The target is an ASCH domain-containing protein from Actinomycetes: MTQDALEPLSVLPRGEFAFPGPLRDALVTAILNGTKTTTTSLLAEYPHGYKPQEDVGNLEAVLDSHDNVVCVIRTTEVQVCRLADVNDEHALAEGEGYADASEWRAGHEQFWRSPEFVDYIGEIDINDDTQVVCQCFAVDGRYLVKGLEAWDAET

The starting minibinder is: MLSREERLRERFDLIERMLRNFFGVSRDLAARIVAEHRDEFAGMIYREVREFVEREYGLPLNPGARLARR

Predicted complex (target, then binder):
Amino acid sequence: MTQDALEPLSVLPRGEFAFPGPLRDALVTAILNGTKTTTTSLLAEYPHGYKPQEDVGNLEAVLDSHDNVVCVIRTTEVQVCRLADVNDEHALAEGEGYADASEWRAGHEQFWRSPEFVDYIGEIDINDDTQVVCQCFAVDGRYLVKGLEAWDAET
Amino acid sequence: MLSREERLRERFDLIERMLRNFFGVSRDLAARIVAEHRDEFAGMIYREVREFVEREYGLPLNPGARLARR
């Protein structure tokens, strides 16, 4: 046993994908079945001056649409790049069934212009030079995936 | 569809949850912050609320916390 103790689930930051509802449910399902290993944010979502690359190694307790933790993920890579430079490998690994980066981009631009997203972060000018944060992650097997019942025991 | 009053209640509930997730504050502290700033928060988007609380309370963000990644 190493000397590094695992943080309890209760103190891990919560990892949220999309907004609660059908989209979040689909993304969480893809994480749990291994088809989603990447995620993308707009750089504008981050606080001014935050360096997204500092997230490498961080753990997050992933929430479903009912605020239950369903797994823990560890960020393994982070790159900040132009929207136009997002490649097919990243797009496919987002686990939403996109055929390539072009389809991925169309879907993401629709999401970023949606009323829910505008209420979150405001209207963002989306163009080829828009800065995005591309993250890779893996489910951290040191944390057991449990049913919803097990995760709510310590409220 | 939700009434205006119900939408406001849901908005403030979401803000409290966001404060707990983004800043690691207690349920009680999150509720007090929202109660103190209801009028201001009603007119803010969630990014503005996050920035307001970080600035006015001097609270560090949890690393990488975000509401809506895809």
């Amino acid at each position: 046993m190493t000397q590094d103790a695992l943080e309890p689930l209760s103190v891990l930051p919560r990892g949220e994908f999309a907004f609660p509802g059908p989209l979040r449910d689909a993304l969480v399902t893809a994480i749990l079945n291994g088809t989603k290993t990447t995620t993308t944010s707009l750089l504008a979502e981050y606080p001014h001056g935050y360096k997204p690359q500092e997230d490498v190694g961080n753990l997050e307790a992933v929430l479903d649409s009912h605020d239950n933790v369903v797994c823990v993920i560890r960020t393994t890579e982070v790159q900040v790049c132009r929207l136009a430079d997002v490649n097919d490998e990243h797009a496919l690994a987002e686990g939403e069934g996109y055929a390539d980066a072009s389809e991925w981009r169309a879907g993401h631009e629709q999401f970023w212009r949606s009323p829910e997203f505008v209420d979150y972060i405001g209207e963002i000018d989306i163009n080829d030079d828009t800065q995005v944060v591309c993250q890779c992650f893996a489910v951290d097997g040191r944390y057991l995936v449990k049913g919803l019942e097990a995760w709510d025991a310590e409220t | 569809m939700l009434s205006r009053e119900e939408r406001l209640r849901e908005r403030f509930d979401l803000i409290e949850r966001m404060l707990r997730n983004f800043f690691g504050v207690s349920r009680d502290l999150a509720a007090r912050i929202v109660a103190e700033h209801r009028d201001e928060f009603a007119g803010m988007i969630y990014r503005e609320v996050r920035e307001f609380v970080e600035r006015e309370y001097g609270l560090p963000l949890n690393p990488g916390a975000r509401l809506a990644r895809r």

All structures and outcomes here are computed predictions, and none has been tested experimentally.

The first round is L67H+R70Y, in the binder's tail. Leu67 lies against the target's Phe19 and Tyr120, while Arg70 sits among target residues Leu23, His108 and Phe111 and forms a salt bridge with Glu96. The mutant should bind about as well as the starting design, which remains the reference, the best design so far. His67 adds a hydrogen bond to target Glu16, and Tyr70 gives up the salt bridge but reaches target Leu27, so gains and losses may cancel.

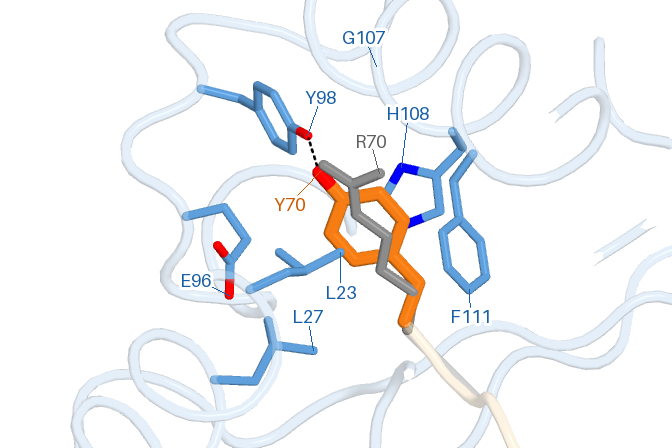
R70Y near target Leu23, Glu96, His108 and Phe111, with the old side chain gray, the new one orange and target residues blue. The close-ups each come from a single predicted structure, whose polar contacts are dashed; the description keeps to bonds found in a majority of the models.

Next is I45T, in the loop before the binder's third helix, where Ile45 rests on the target's Asp119, Tyr120 and Ile121. In silico, the swap should lower affinity, and it is dropped. No reliable pose emerges, so I can only suggest that this version of the binder misses isoleucine's larger nonpolar surface.

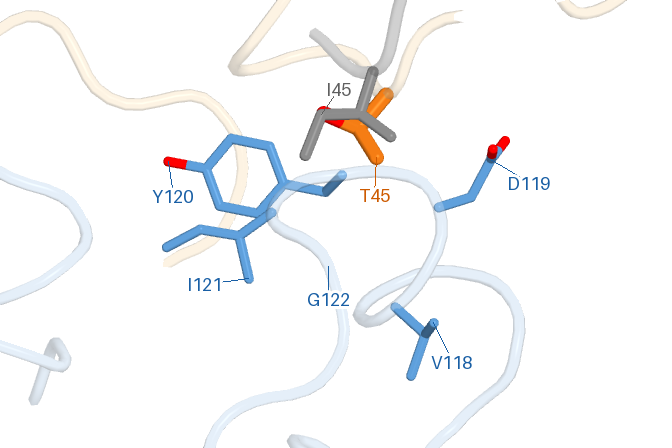
I45T beside the target stretch from Val118 to Gly122.

Round three tries I45K, replacing the same isoleucine against target Asp119 to Ile121. My read is a probable loss in predicted affinity, so Ile45 stays. Again the binder cannot be placed with confidence. Lysine could in principle pair with the aspartate, but a flexible, charged chain is presumably a poor substitute for compact hydrocarbon.

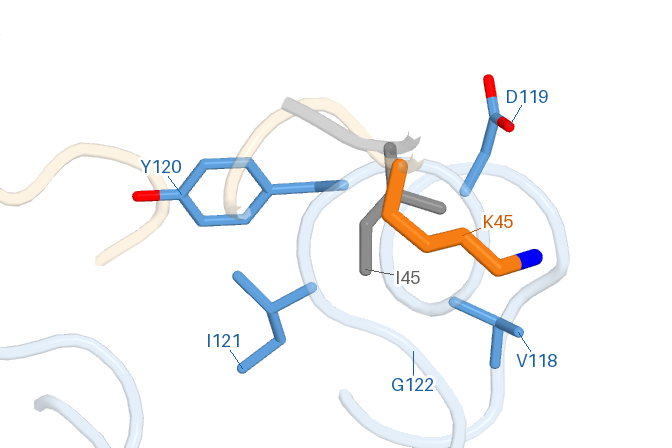
I45K with target Asp119, Tyr120 and Ile121.

P63I+A68F returns to the tail. Pro63 only grazes the target's Tyr50, Asp55 and Asn58, and Ala68 nestles among its Ala18, Phe19, Phe117 and Tyr120. The pair yields a binder predicted to be equivalent to the reference, which stands. Ile63 finds target Pro13, while Phe68 keeps most of alanine's neighbors but loses Phe117. The extra bulk seems to rearrange contacts without improving the fit.

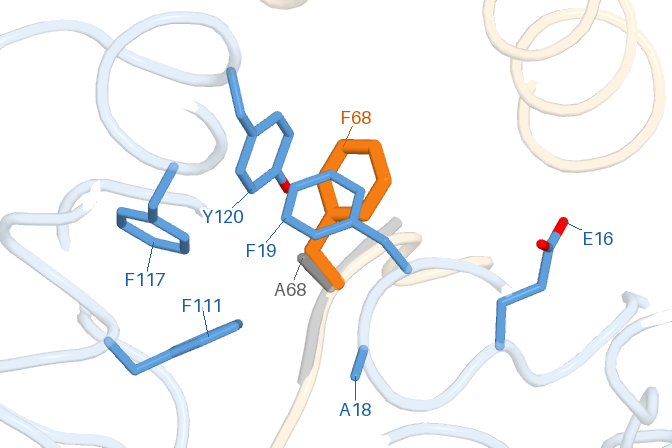
A68F among target Ala18, Phe19, Phe117 and Tyr120.

Round five is G64K, at a tail glycine whose backbone hydrogen-bonds to target Tyr50. Checked in silico, it looks like an upgrade, and it becomes the reference. Lys64 forms a salt bridge with the target's Asp55 and hydrogen-bonds to its Tyr50, Asn58 and Glu54 backbone. Binder residues 68 and 69 also gain backbone pairing with target Glu16, though some contacts elsewhere lapse. The amine probably exploits an acidic, polar patch that glycine cannot reach.

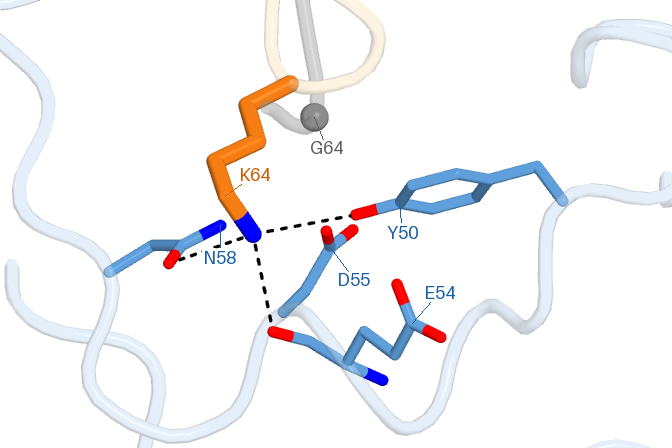
G64K with target Tyr50, Glu54, Asp55 and Asn58.

R17I+Y46R alters two helices. In the first, Arg17 pairs with the target's Glu16 and Asp67, close to its Arg24. In the third, Tyr46 leans on target Asp119 and Tyr120, with a backbone bond to the former. The variant shows greatly reduced predicted binding and is discarded. With no trustworthy pose, I cannot apportion blame between removing the salt bridges and removing the aromatic ring.

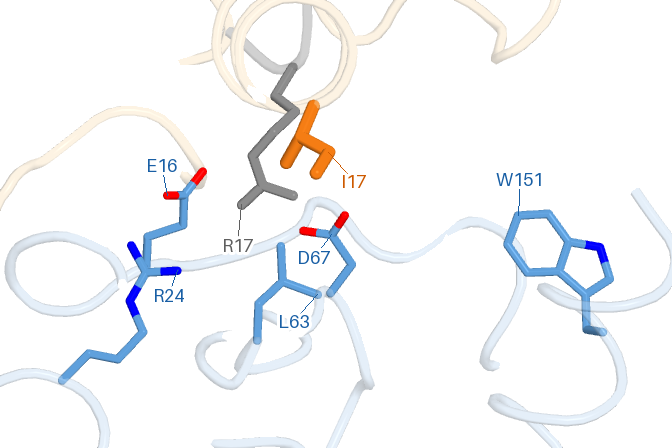
R17I near target Glu16, Arg24 and Asp67.

Then comes E10R+R47L. Glu10, in the first helix, has no lasting partner, while Arg47, in the third, touches target Ile121 and bonds to the backbone of Ala44, Tyr120 and Ile121. This mutant should bind more avidly in the model, and both swaps are carried forward. Arg10 makes a salt bridge to target Glu116 and a hydrogen bond to the Pro20 backbone. Leu47 keeps the Tyr120 bond and the Ile121 packing. The new charge pair is an attractive explanation, but neither swap is tested alone.

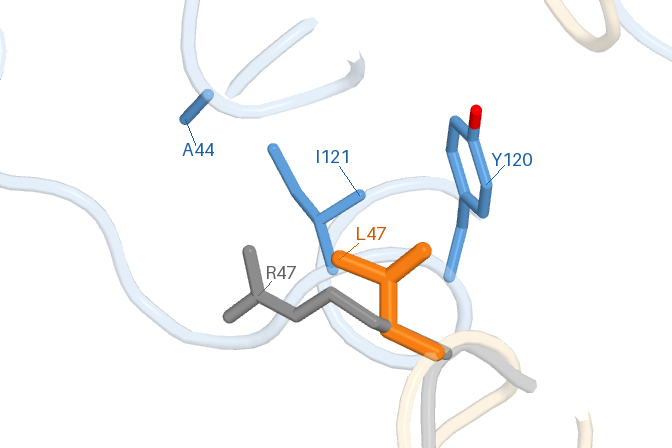
R47L with target Ala44, Tyr120 and Ile121.

Round eight, R70I, replaces the terminal arginine, which bonds to the target's Glu96, Tyr98 and Gly107. In silico, this should not alter affinity, and the reference is unchanged. Ile70 contacts target Ala18, Leu27, His108 and Phe111 and retains backbone bonds to Thr39 and Thr40. Nonpolar packing can apparently stand in for the salt bridge in this pocket.

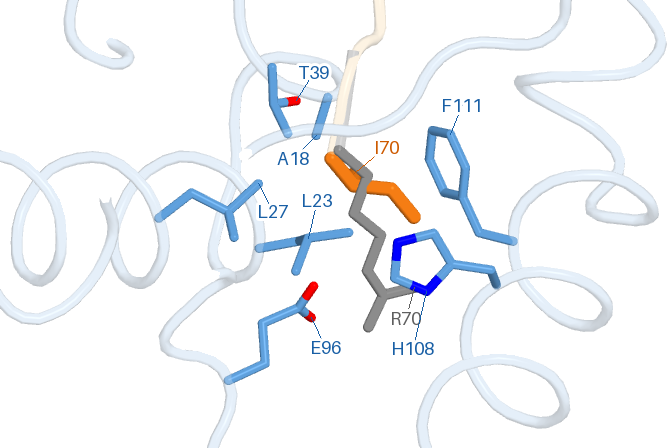
R70I among target Leu27, Glu96, His108 and Phe111.

R27V changes a second-helix arginine that just brushes target Asp67. I read the prediction as probably no real difference, so Arg27 stays. Valine makes no persistent contact, and there was presumably little to lose.

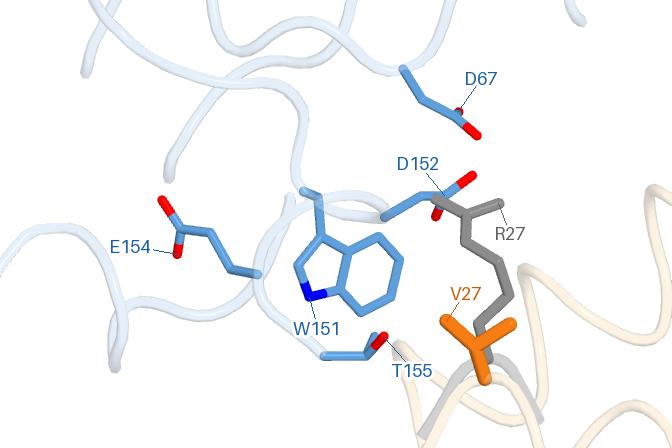
R27V near target Asp67, Trp151 and Asp152.

Round ten, R27N+P63Y, changes that same arginine along with Pro63, which now lies against target Tyr50. Applied to this binder, the pair yields a looser predicted complex and is set aside. Asn27 has no regular partner, and Tyr63 touches target Pro47 as well as Tyr50. These contacts do not explain the loss, although proline's rigidity may help shape the tail.

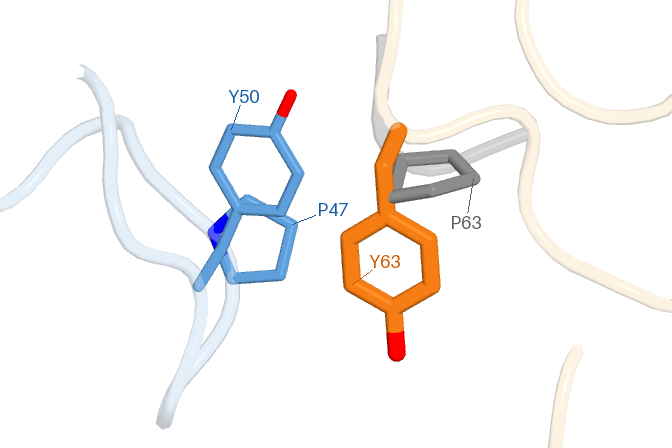
P63Y with target Pro47 and Tyr50.

R66A+R69L replaces two tail arginines. Arg66 lies on the target's Tyr46 and pairs with its Asp55. Arg69 pairs with target Glu60, contacts Phe17 and Gln135, and bonds backbone to backbone with Glu16 and Ala18. Checked in silico, this looks like a severe downgrade and is not kept. Ala66 hardly reaches the target, Leu69 moves over to target Phe19, Phe117 and Tyr120, and binder Lys64 loses hydrogen bonds. The tail seems to slip out of register without these charge pairs.

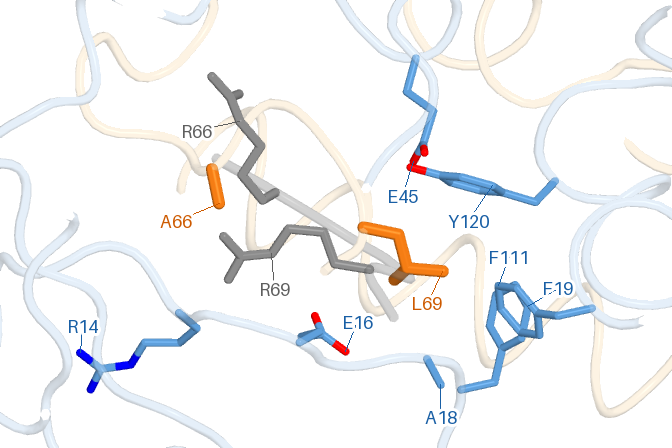
R66A+R69L with target Arg14, Glu16, Phe19 and Tyr120.

Round twelve is R17S, at the arginine that bridges to the target's Glu16 and Asp67 near its Arg24. The variant shows improved predicted binding and becomes the reference. Ser17 only skims target Arg14 and Glu16, but binder Arg27 now pairs with target Asp67, and binder Leu14 meets target Glu116. I suspect the small side chain relieves repulsion from Arg24 and frees Asp67 for another partner.

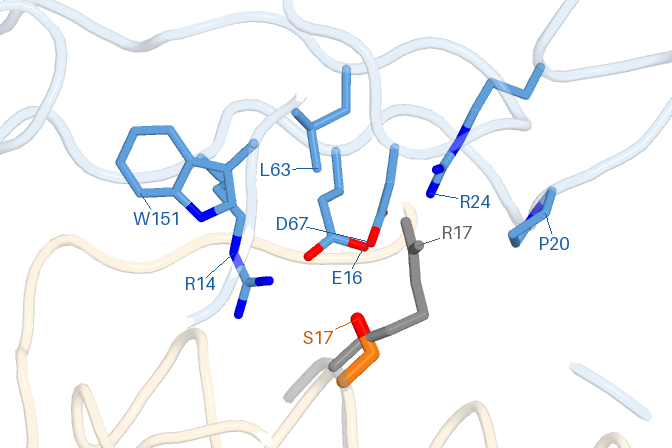
R17S with target Arg14, Glu16, Arg24 and Asp67.

In L67M+R70Q, the outgoing leucine touches target Glu16 and Tyr120, and the arginine occupies the pocket beside target Glu96. The mutant is expected to bind more avidly than the reference, and both swaps are adopted. Met67 keeps leucine's neighbors. Gln70 loses the salt bridge, adds target Leu27 and preserves the backbone bonds to Lys36, Thr39 and Thr40. A neutral amide may be cheaper to bury, or methionine may fit more snugly, but the two effects cannot be separated.

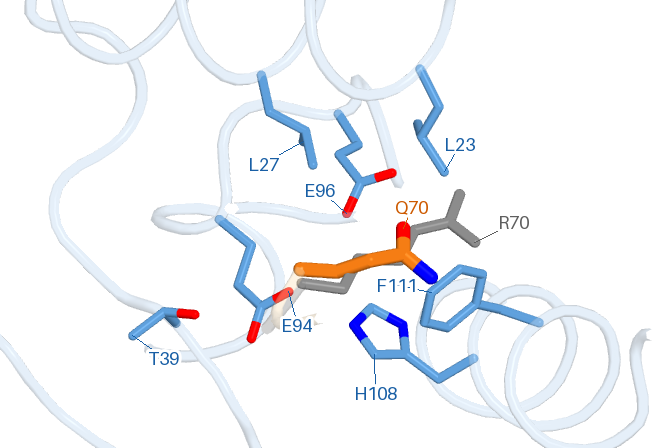
R70Q among target Leu23, Leu27, Glu96, His108 and Phe111.

Round fourteen is F22H+I45T. Phe22, in the first helix, has no stable target contact, and Ile45 now lies against target Asp119, Ile121 and Gly122. In silico, the pair should lower affinity, so the reference holds. His22 hydrogen-bonds to target Glu16, Thr45 retains only Ile121, and binder Lys64 loses its bonds to target Tyr50 and Asp55. Either swap could be responsible, perhaps by shifting how the tail sits.

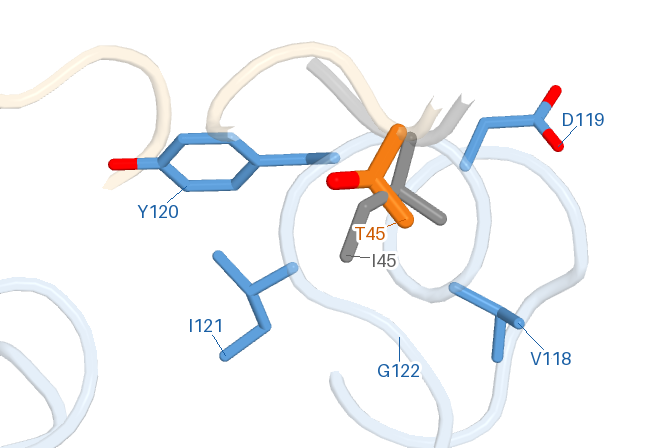
I45T alongside target Asp119, Ile121 and Gly122.

F22H+A65S combines the same phenylalanine swap with one at Ala65, which lightly touches target Pro13 and Arg14. My read is a probable drop in computed affinity, and neither is kept. His22 again bonds to target Glu16 and Ser65 to the Arg14 backbone, but binder Arg27 loses its salt bridge to target Asp67. Suspicion falls on F22H, which this round shares with the previous one.

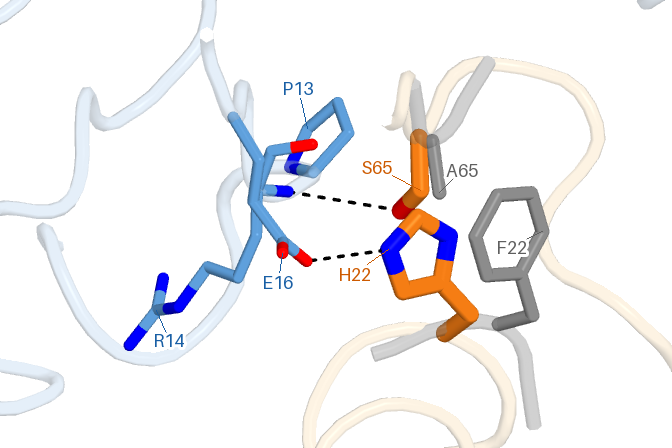
F22H+A65S with target Pro13, Arg14 and Glu16.

Next, H37N+I45T changes a second-helix histidine with no consistent target contact, plus the isoleucine against target Asp119, Ile121 and Gly122. This yields a binder predicted to match the reference, which stays. Asn37 finds no partner, and Thr45 again touches only Ile121. The contacts do not say why threonine is tolerated here when it was costly in round two. The interface gained since then may cushion it, or Asn37 may compensate.

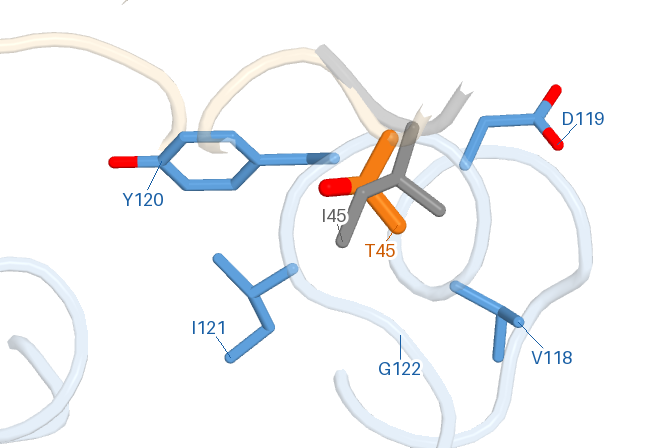
I45T against target residues Val118 to Gly122.

Round seventeen is N21E+Q70L. Asn21, in the first helix, rests on target Arg14 and hydrogen-bonds to Glu16, while Gln70 sits among target Leu23, Leu27, His108 and Phe111. Checked in silico, it looks like a major downgrade and is rejected. Leu70 keeps the backbone bonds and much of the packing, whereas Glu21 puts negative charge beside the target's Glu16 and Asp67. Repulsion is the likelier cause, since the pocket accepted isoleucine earlier, though N21E is not isolated.

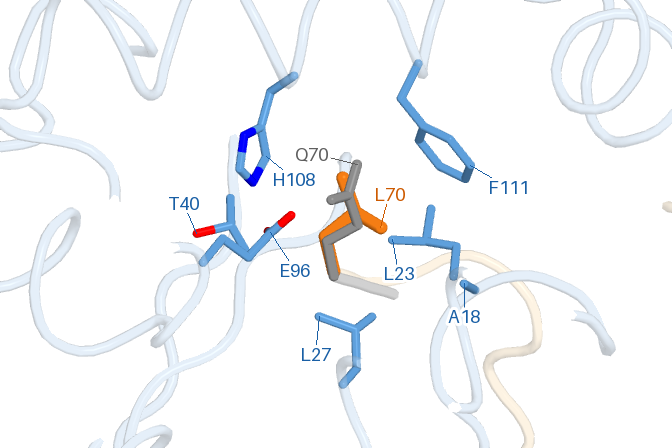
Q70L among target Ala18, Leu23, His108 and Phe111.

L14I changes a first-helix leucine that contacts target Phe19, Pro20 and Glu116. The variant shows essentially unchanged predicted binding, and Leu14 is retained. Ile14 touches only Phe19, which suggests that the other contacts contribute little.

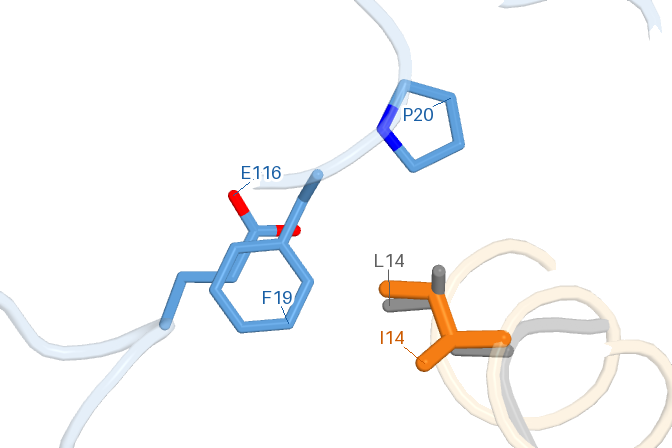
L14I with target Phe19, Pro20 and Glu116.

Round nineteen tries F22H alone, at the phenylalanine with no settled target partner. The mutant is predicted to bind less avidly than the reference and is dropped. His22 bonds to target Glu16, but binder Arg66 loses its backbone pairing with that residue, and binder Lys64 its bond to target Tyr50. This swap could therefore account for both earlier losses that included it. Phenylalanine may support the binder's own fold, or histidine may disturb the tail's approach to Glu16.

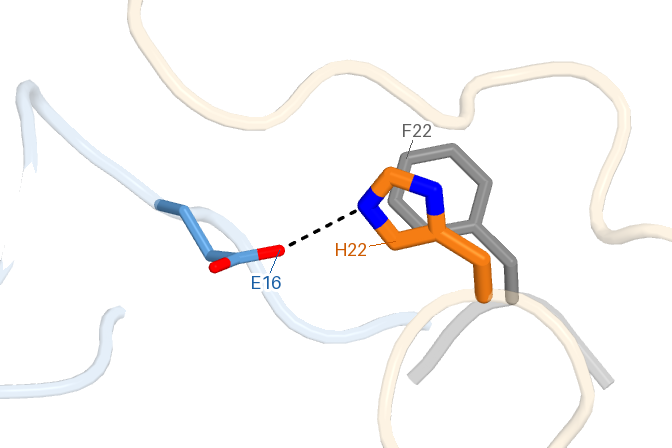
F22H beside target Glu16.

The best design overall carries E10R+R17S+R47L+G64K+L67M+R70Q. It is predicted to bind far better than the start, with a confidently modelled interface, and its sequence is: MLSREERLRRRFDLIESMLRNFFGVSRDLAARIVAEHRDEFAGMIYLEVREFVEREYGLPLNPKARMARQ

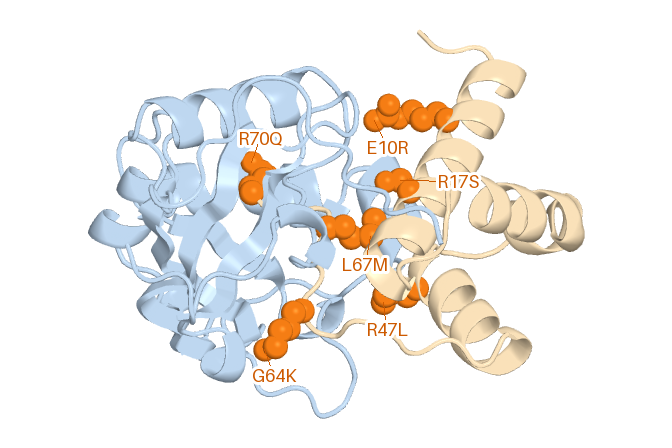
The final complex, with the target pale blue, the binder pale orange and side chains that differ from the start as orange spheres.

The predictions favor a binder whose tail pairs its backbone with the target's Arg14, Glu16, Ala18 and Thr40. Positive side chains appear to hold that tail in place, with Lys64 and Arg66 at target Asp55 and Arg69 at target Glu60. Binder positions 67 and 68 cover the target's aromatic patch of Phe19, Phe117 and Tyr120, where methionine and alanine suffice. Position 70 needs no charge, and glutamine or isoleucine can fill the pocket at target His108 and Phe111. Around the start of the third helix, the binder's hydrophobic Ile45, Tyr46 and Leu47 suit the target stretch from Asp119 to Gly122.

Along the first helix, the favored pattern is arginine at 10 and 11 for target Glu116 and Asp119, an aliphatic residue at 14, and small, neutral polar residues at 17 and 21, leaving target Asp67 to binder Arg20 and Arg27. The predictions argue against an acid at 21, histidine at 22, lysine at 45 and removing Arg66 and Arg69 together, and threonine at 45 is at best tolerated. A new hydrogen bond is no guarantee of better predicted binding, especially if it unsettles the tail.